# Exploring replacements in a minibinder against gluconokinase

The target is gluconokinase from Lachancea.

Target sequence: MTSGSSRSKVIVLAGTAGTGKSTIAAKLVDLYKASYPGLGFLEGDTVHPPENIEKMSHGVPLTDDDRWGWLQKVSELSAQSSRDHSGLWVVTCSSLKKKYRDLMRSHRPETDFYFLFLFADRLLILDRVTKREGHFMKANMINSQFSDLMLPEPDEDLASTVDVDNKSVEQVVQECHADLKTFVTE

Starting binder sequence: QKSYELFAKPLPNEKGEEEQRGFLRIDGKDEIELDSAEELLEYVAELAQQGYPPASVEKIMEQWRIVQQ

All structures and outcomes here come from a structure prediction model rather than measurement, and real binding may differ.

## Design 1: E14L/E31Q

Problem: In the starting binder, our first parent, loop residue Glu14 forms a salt bridge with target Lys27, while Glu31 in strand 3 has no steady target contact. What does E14L/E31Q do?

Solution: Computed binding goes down, and the parent stays. The variant cannot be placed reliably on the target. Losing the salt bridge may contribute, but the effects of the two replacements cannot be separated.

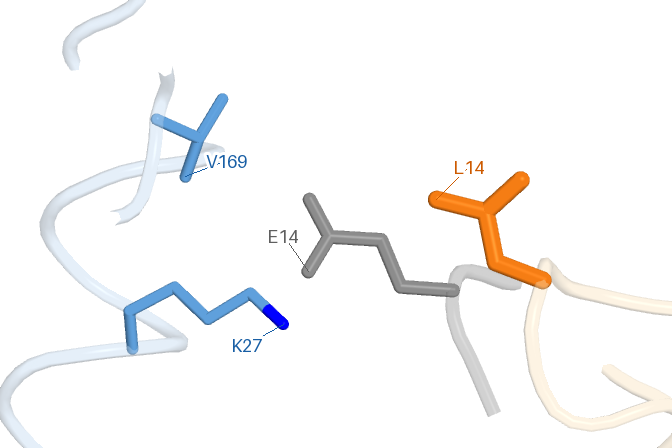
E14L with target Lys27 and Val169, showing the old side chain in gray, the new one in orange and target residues in blue. In every panel, a dashed line is a polar contact in that particular model; a bond that most other predictions lack is treated as absent in the text.

## Design 2: Y43K

Problem: Tyr43, in the binder's helix 1, hydrogen-bonds to target Glu133 and rests against both it and Lys138. How does lysine fare here?

Solution: Y43K is predicted to weaken binding greatly and is dropped. No dependable pose emerges. Lysine could pair with Glu133, but that probably cannot make up for the lost aromatic ring.

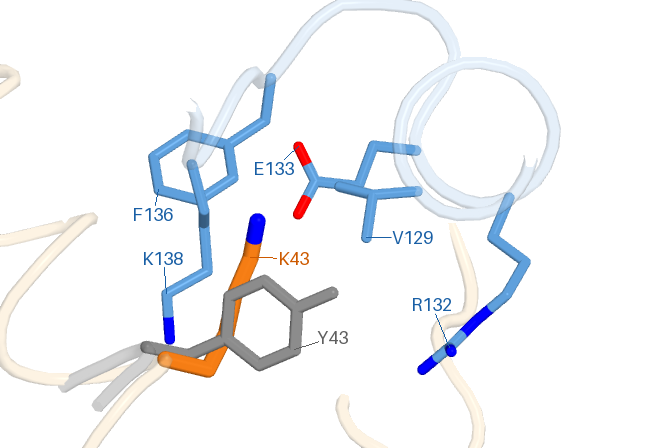
Y43K laid onto the parent's pose, with target Val129, Arg132, Glu133, Phe136 and Lys138.

## Design 3: K9E

Problem: Binder Lys9, in strand 1, makes no lasting contact with the target. Does reversing its charge with K9E matter?

Solution: The design is a poorer predicted binder and is set aside. Its position on the target is uncertain, and the contacts do not explain the loss.

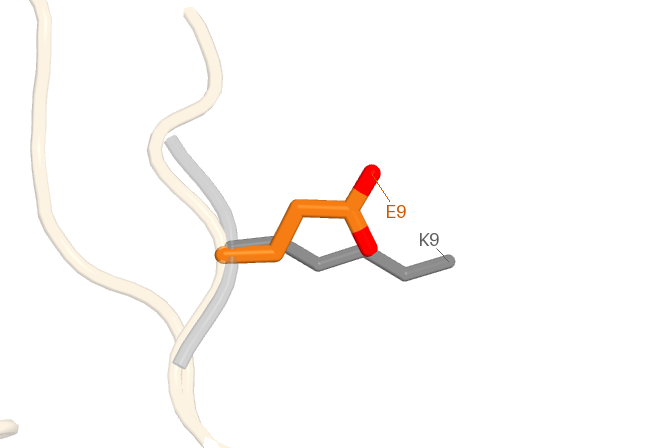
K9E laid onto the parent's pose, with no target residue near enough to draw.

## Design 4: Y43R

Problem: Y43R puts arginine in place of the helix 1 tyrosine that contacts target Glu133 and Lys138. What follows?

Solution: A large predicted loss follows, with no trustworthy pose, so Tyr43 stays. Both lysine and arginine remove the ring and bring a positive charge near target Lys138, and either change could be the cause.

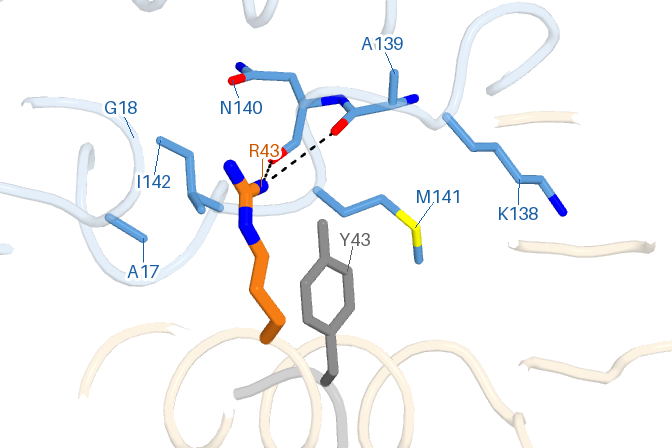
Y43R with target Ala17, Gly18 and the stretch from Lys138 to Ile142.

## Design 5: Q20E/Q49R

Problem: Binder Gln20, in strand 2, has no steady partner on the target. Gln49, in helix 1, lies against target Gly59 and hydrogen-bonds to its backbone. What comes of Q20E/Q49R?

Solution: The pair is predicted to strengthen binding, and this design becomes the parent. Glu20 still has no steady contact, and Arg49 only grazes target Gly59 and Met141. In helix 2, binder Val57 trades target Ser57 for Pro50 and Glu54, and binder Ile60 reaches target Ile53. The links from binder Glu14 to target Lys27 and from binder Glu38 to target Gln145 disappear. A reseated helix 2 may explain the gain, though neither replacement can be credited alone.

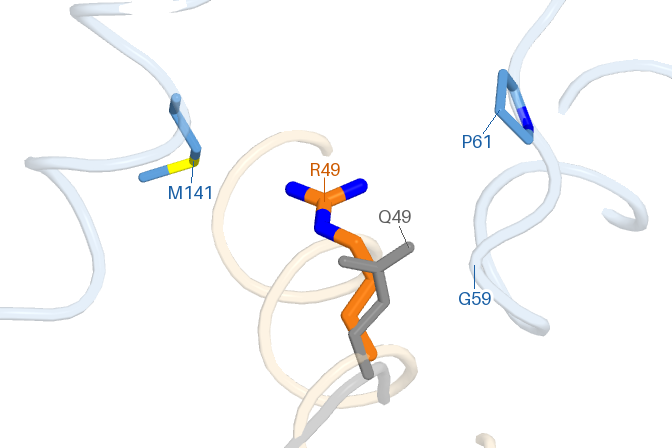
Q49R with target Gly59, Pro61 and Met141.

## Design 6: Y52F

Problem: Tyr52, in a binder loop, just brushes target Met137. What happens when Y52F removes its hydroxyl?

Solution: The variant is predicted to bind worse, so tyrosine is kept. Phe52 brushes Met137 as before. Among other shifts, binder Asp35 loses its salt bridge to target Arg132 and binder Val57 leaves target Pro50, while some polar contacts return. The effect is probably indirect.

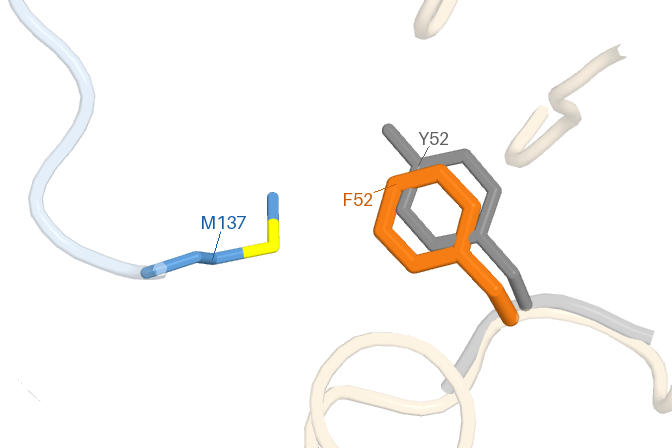
Y52F with target Met137.

## Design 7: L41D

Problem: Binder Leu41, in helix 1, nestles against target Asp45, Ile53 and Met56. How does the site respond to L41D?

Solution: Computed binding falls sharply, and Leu41 is retained. The model finds no convincing arrangement. Aspartate likely gives up hydrophobic packing while setting a negative charge beside target Asp45.

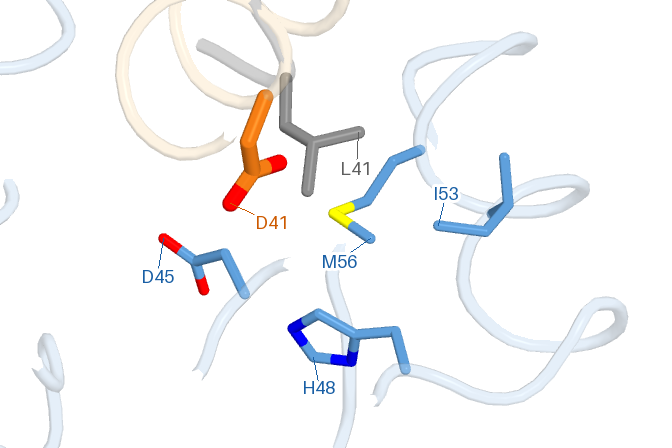
L41D laid onto the parent's pose, with target Asp45, His48, Ile53 and Met56.

## Design 8: A45E

Problem: Binder Ala45, in helix 1, sits against target Met56. What is the effect of a longer, charged side chain in A45E?

Solution: The result is a predicted loss, and the parent is unchanged. Glu45 only skims target Met56, Gly59, Val60 and Pro61, and helix 2 loses contacts with target Thr46, Pro50 and Ile53. Glutamate may be too large to fit where the methyl group does.

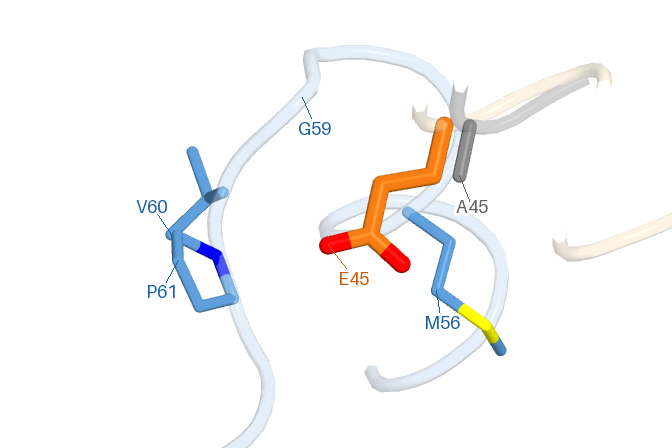
A45E with target Met56, Gly59, Val60 and Pro61.

## Design 9: A45V

Problem: A45V swaps the same alanine, beside target Met56, for a branched hydrophobic residue. How does it compare with the parent?

Solution: Valine is predicted to weaken binding and is not kept. It meets target Met56 and Gly59, yet helix 2 loses the same contacts as with glutamate. This suggests that extra bulk here, charged or not, unseats the neighbouring helix.

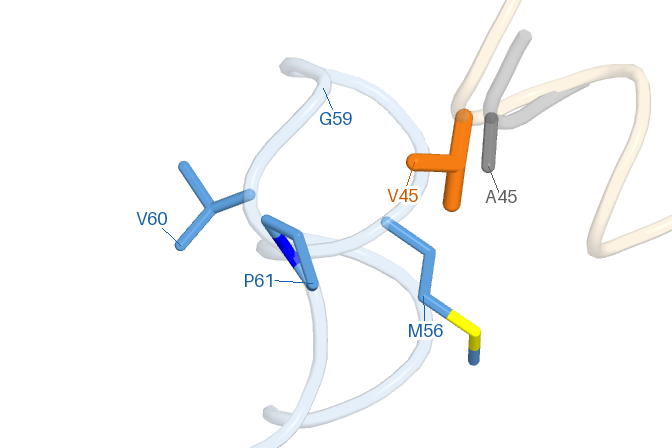
A45V with target Met56, Gly59, Val60 and Pro61.

## Design 10: V57E

Problem: Binder Val57, in helix 2, lies against target Pro50, Ile53 and Glu54. What does V57E bring?

Solution: It gives a far poorer predicted binder with no reliable placement, so valine stays. A carboxylate probably suits neither the nonpolar Pro50 and Ile53 nor the like-charged Glu54.

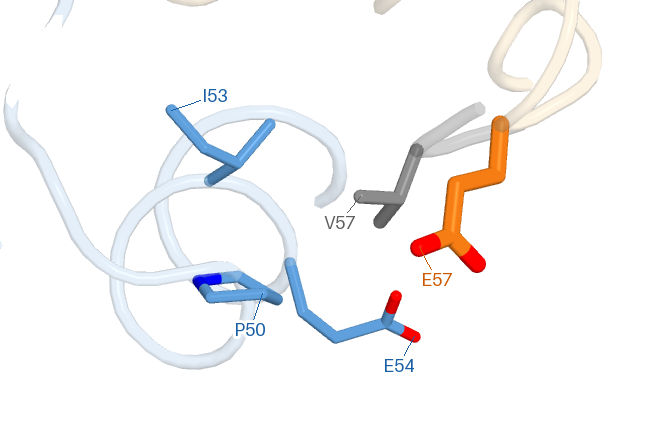
V57E laid onto the parent's pose, with target Pro50, Ile53 and Glu54.

## Design 11: R49W

Problem: Binder Arg49, in helix 1, has only glancing contact with target Gly59 and Met141. What if R49W puts a large ring there?

Solution: Computed binding drops, and Arg49 remains. Trp49 scarcely reaches target Lys138, which binder Glu46 now also contacts. The ring may find too little surface to cover, or the positive charge may be missed.

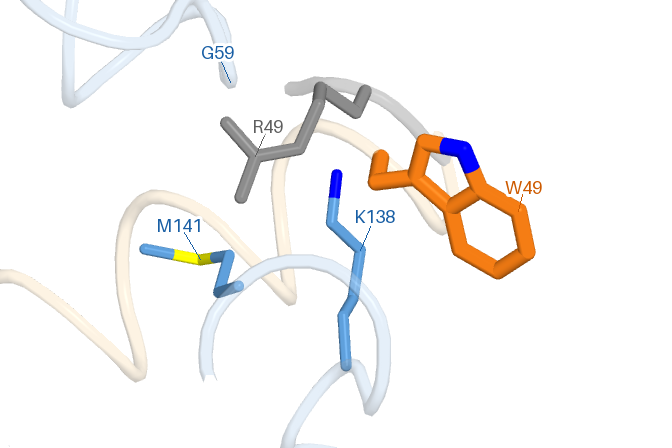
R49W with target Gly59, Lys138 and Met141.

## Design 12: A37K

Problem: Binder Ala37, in helix 1, presses against target Glu43 and forms a backbone hydrogen bond with it. How does A37K fare beside this acidic residue?

Solution: It is predicted to bind much worse and is discarded. No clear pose is found. The backbone hydrogen bond implies a close approach that likely leaves no room for lysine, despite its complementary charge.

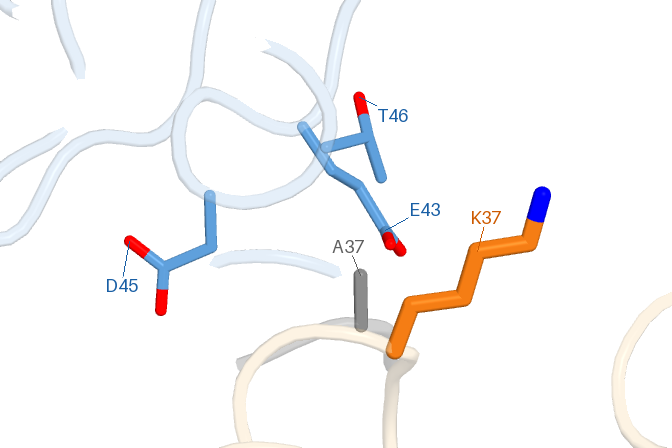
A37K with target Glu43, Asp45 and Thr46.

## Design 13: V57M

Problem: V57M places flexible methionine where the helix 2 valine touches target Pro50, Ile53 and Glu54. What changes?

Solution: Computed binding stays about level, and the parent is kept. Met57 retains only the contact with Glu54. Elsewhere, contacts are traded: binder Tyr43 gains target Met141, for example, while binder Ile60 loses target Ile53. The position seems to tolerate a new nonpolar shape better than a negative charge.

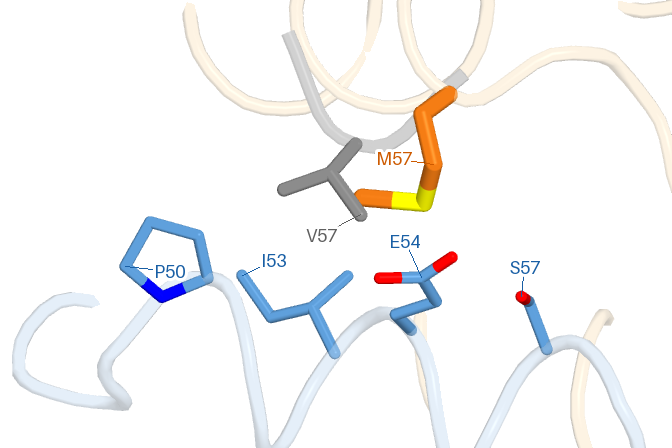
V57M with target Pro50, Ile53, Glu54 and Ser57.

## Design 14: I32L

Problem: Binder Ile32, in strand 3, lightly touches target Glu133 and His135. What does exchanging it for its isomer leucine do?

Solution: I32L brings a large predicted loss and is rejected. The binder has no well-defined pose, which such light contacts do not explain. One possibility is that the beta-branched isoleucine supports the binder's own strand.

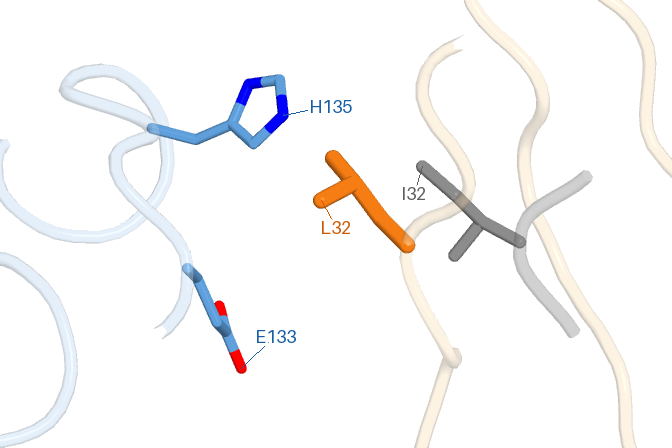
I32L with target Glu133 and His135.

## Design 15: E42L

Problem: Binder Glu42, in helix 1, rests on target Met141 and hydrogen-bonds to target Gln145. How does nonpolar E42L compare?

Solution: Predicted binding is essentially unchanged, and Glu42 stays. Leu42 still rests on Met141, while binder Glu38 picks up a hydrogen bond to Gln145, perhaps compensating for the one removed.

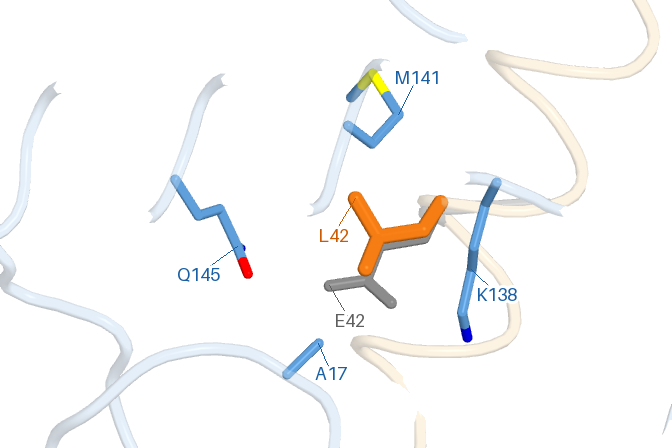
E42L with target Ala17, Lys138, Met141 and Gln145.

## Design 16: M61Q

Problem: In the parent, helix 2 residue Met61 has no consistent target contact. What results from making it polar with M61Q?

Solution: Computed binding goes up, making this the new parent. Gln61 lies against target Ile53, although the salt bridge from binder Asp35 to target Arg132 is lost. Glutamine may suit a partly exposed site, with its carbons against Ile53 and its amide in water.

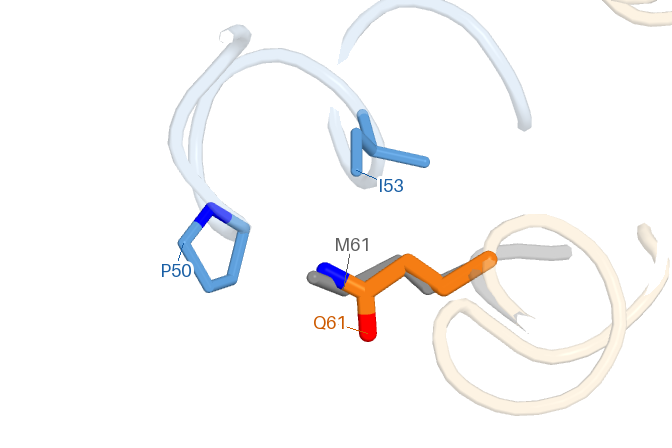
M61Q with target Pro50 and Ile53.

## Design 17: W64F

Problem: Binder Trp64, in helix 2, contacts target Asp45, Thr46 and Ile53. What happens with the smaller ring of W64F?

Solution: The design is a better predicted binder and takes over as parent. Phe64 keeps Thr46 and Ile53, binder Ala37 now touches target Asp45, and binder Gln68 hydrogen-bonds to the backbone of target Glu43. The smaller ring plausibly lets its neighbours settle closer.

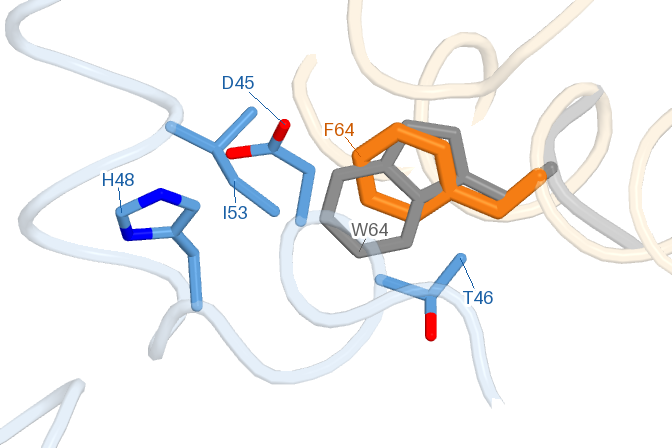
W64F with target Asp45, Thr46, His48 and Ile53.

## Design 18: I32D/D35W

Problem: In this parent, Ile32 in strand 3 grazes target Glu133 and Gly134, and binder loop residue Asp35 again forms a salt bridge with target Arg132. What does I32D/D35W do?

Solution: Together the replacements are predicted to weaken binding, so the parent stands. Asp32 contacts target His135, while Trp35 only brushes target Ser22 and Arg132. The lost salt bridge, the lost isoleucine or both could be responsible.

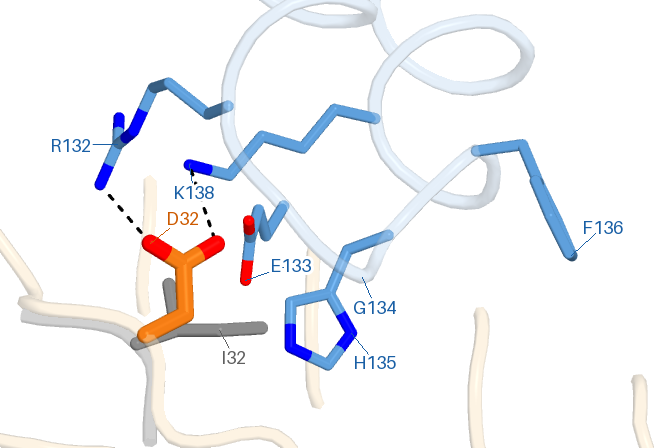
I32D with target Arg132 through Phe136 and Lys138.

## Q20E/Q49R/M61Q/W64F

Design 17 is the best overall and is predicted to bind far better than the starting binder, with a confidently modelled interface.

Its sequence: QKSYELFAKPLPNEKGEEEERGFLRIDGKDEIELDSAEELLEYVAELARQGYPPASVEKIQEQFRIVQQ

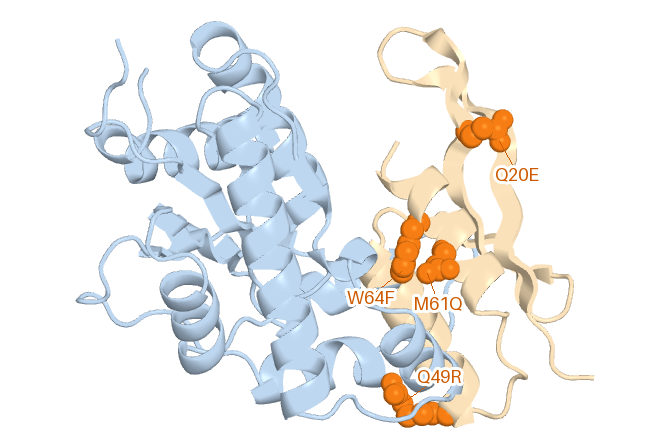
The whole complex, with the target in pale blue, the binder in pale orange and the Q20E/Q49R/M61Q/W64F side chains as orange spheres.

## What this target wants from a binder

The predictions favor an interface carried mainly by the binder's two helices. In helix 1, they favor small residues at the closest approaches: Ala37 against target Glu43 and Asp45, and Ala45 near target Met56. They also favor hydrophobic Leu41 against target Asp45 and Met56, and aromatic Tyr43, which ends up on target Met137 and Met141. Binder position 42 accepts glutamate or leucine.

In helix 2, the predictions favor uncharged side chains around target Ile53: valine or methionine at 57, glutamine over methionine at 61, and phenylalanine over tryptophan at 64. Binder Glu20 and Arg49 are favored as a pair. Binder Asp35 and Glu39 form modelled salt bridges with target Arg132, as binder Glu38 does with target Lys21, though none of these is tested alone.

The predictions argue against added bulk at binder positions 37 and 45, negative charge at 41 and 57, a positive side chain at 43, and tryptophan at 49. They also favor keeping binder Lys9, Ile32 and Tyr52, where replacements lower computed binding despite little direct contact with the target.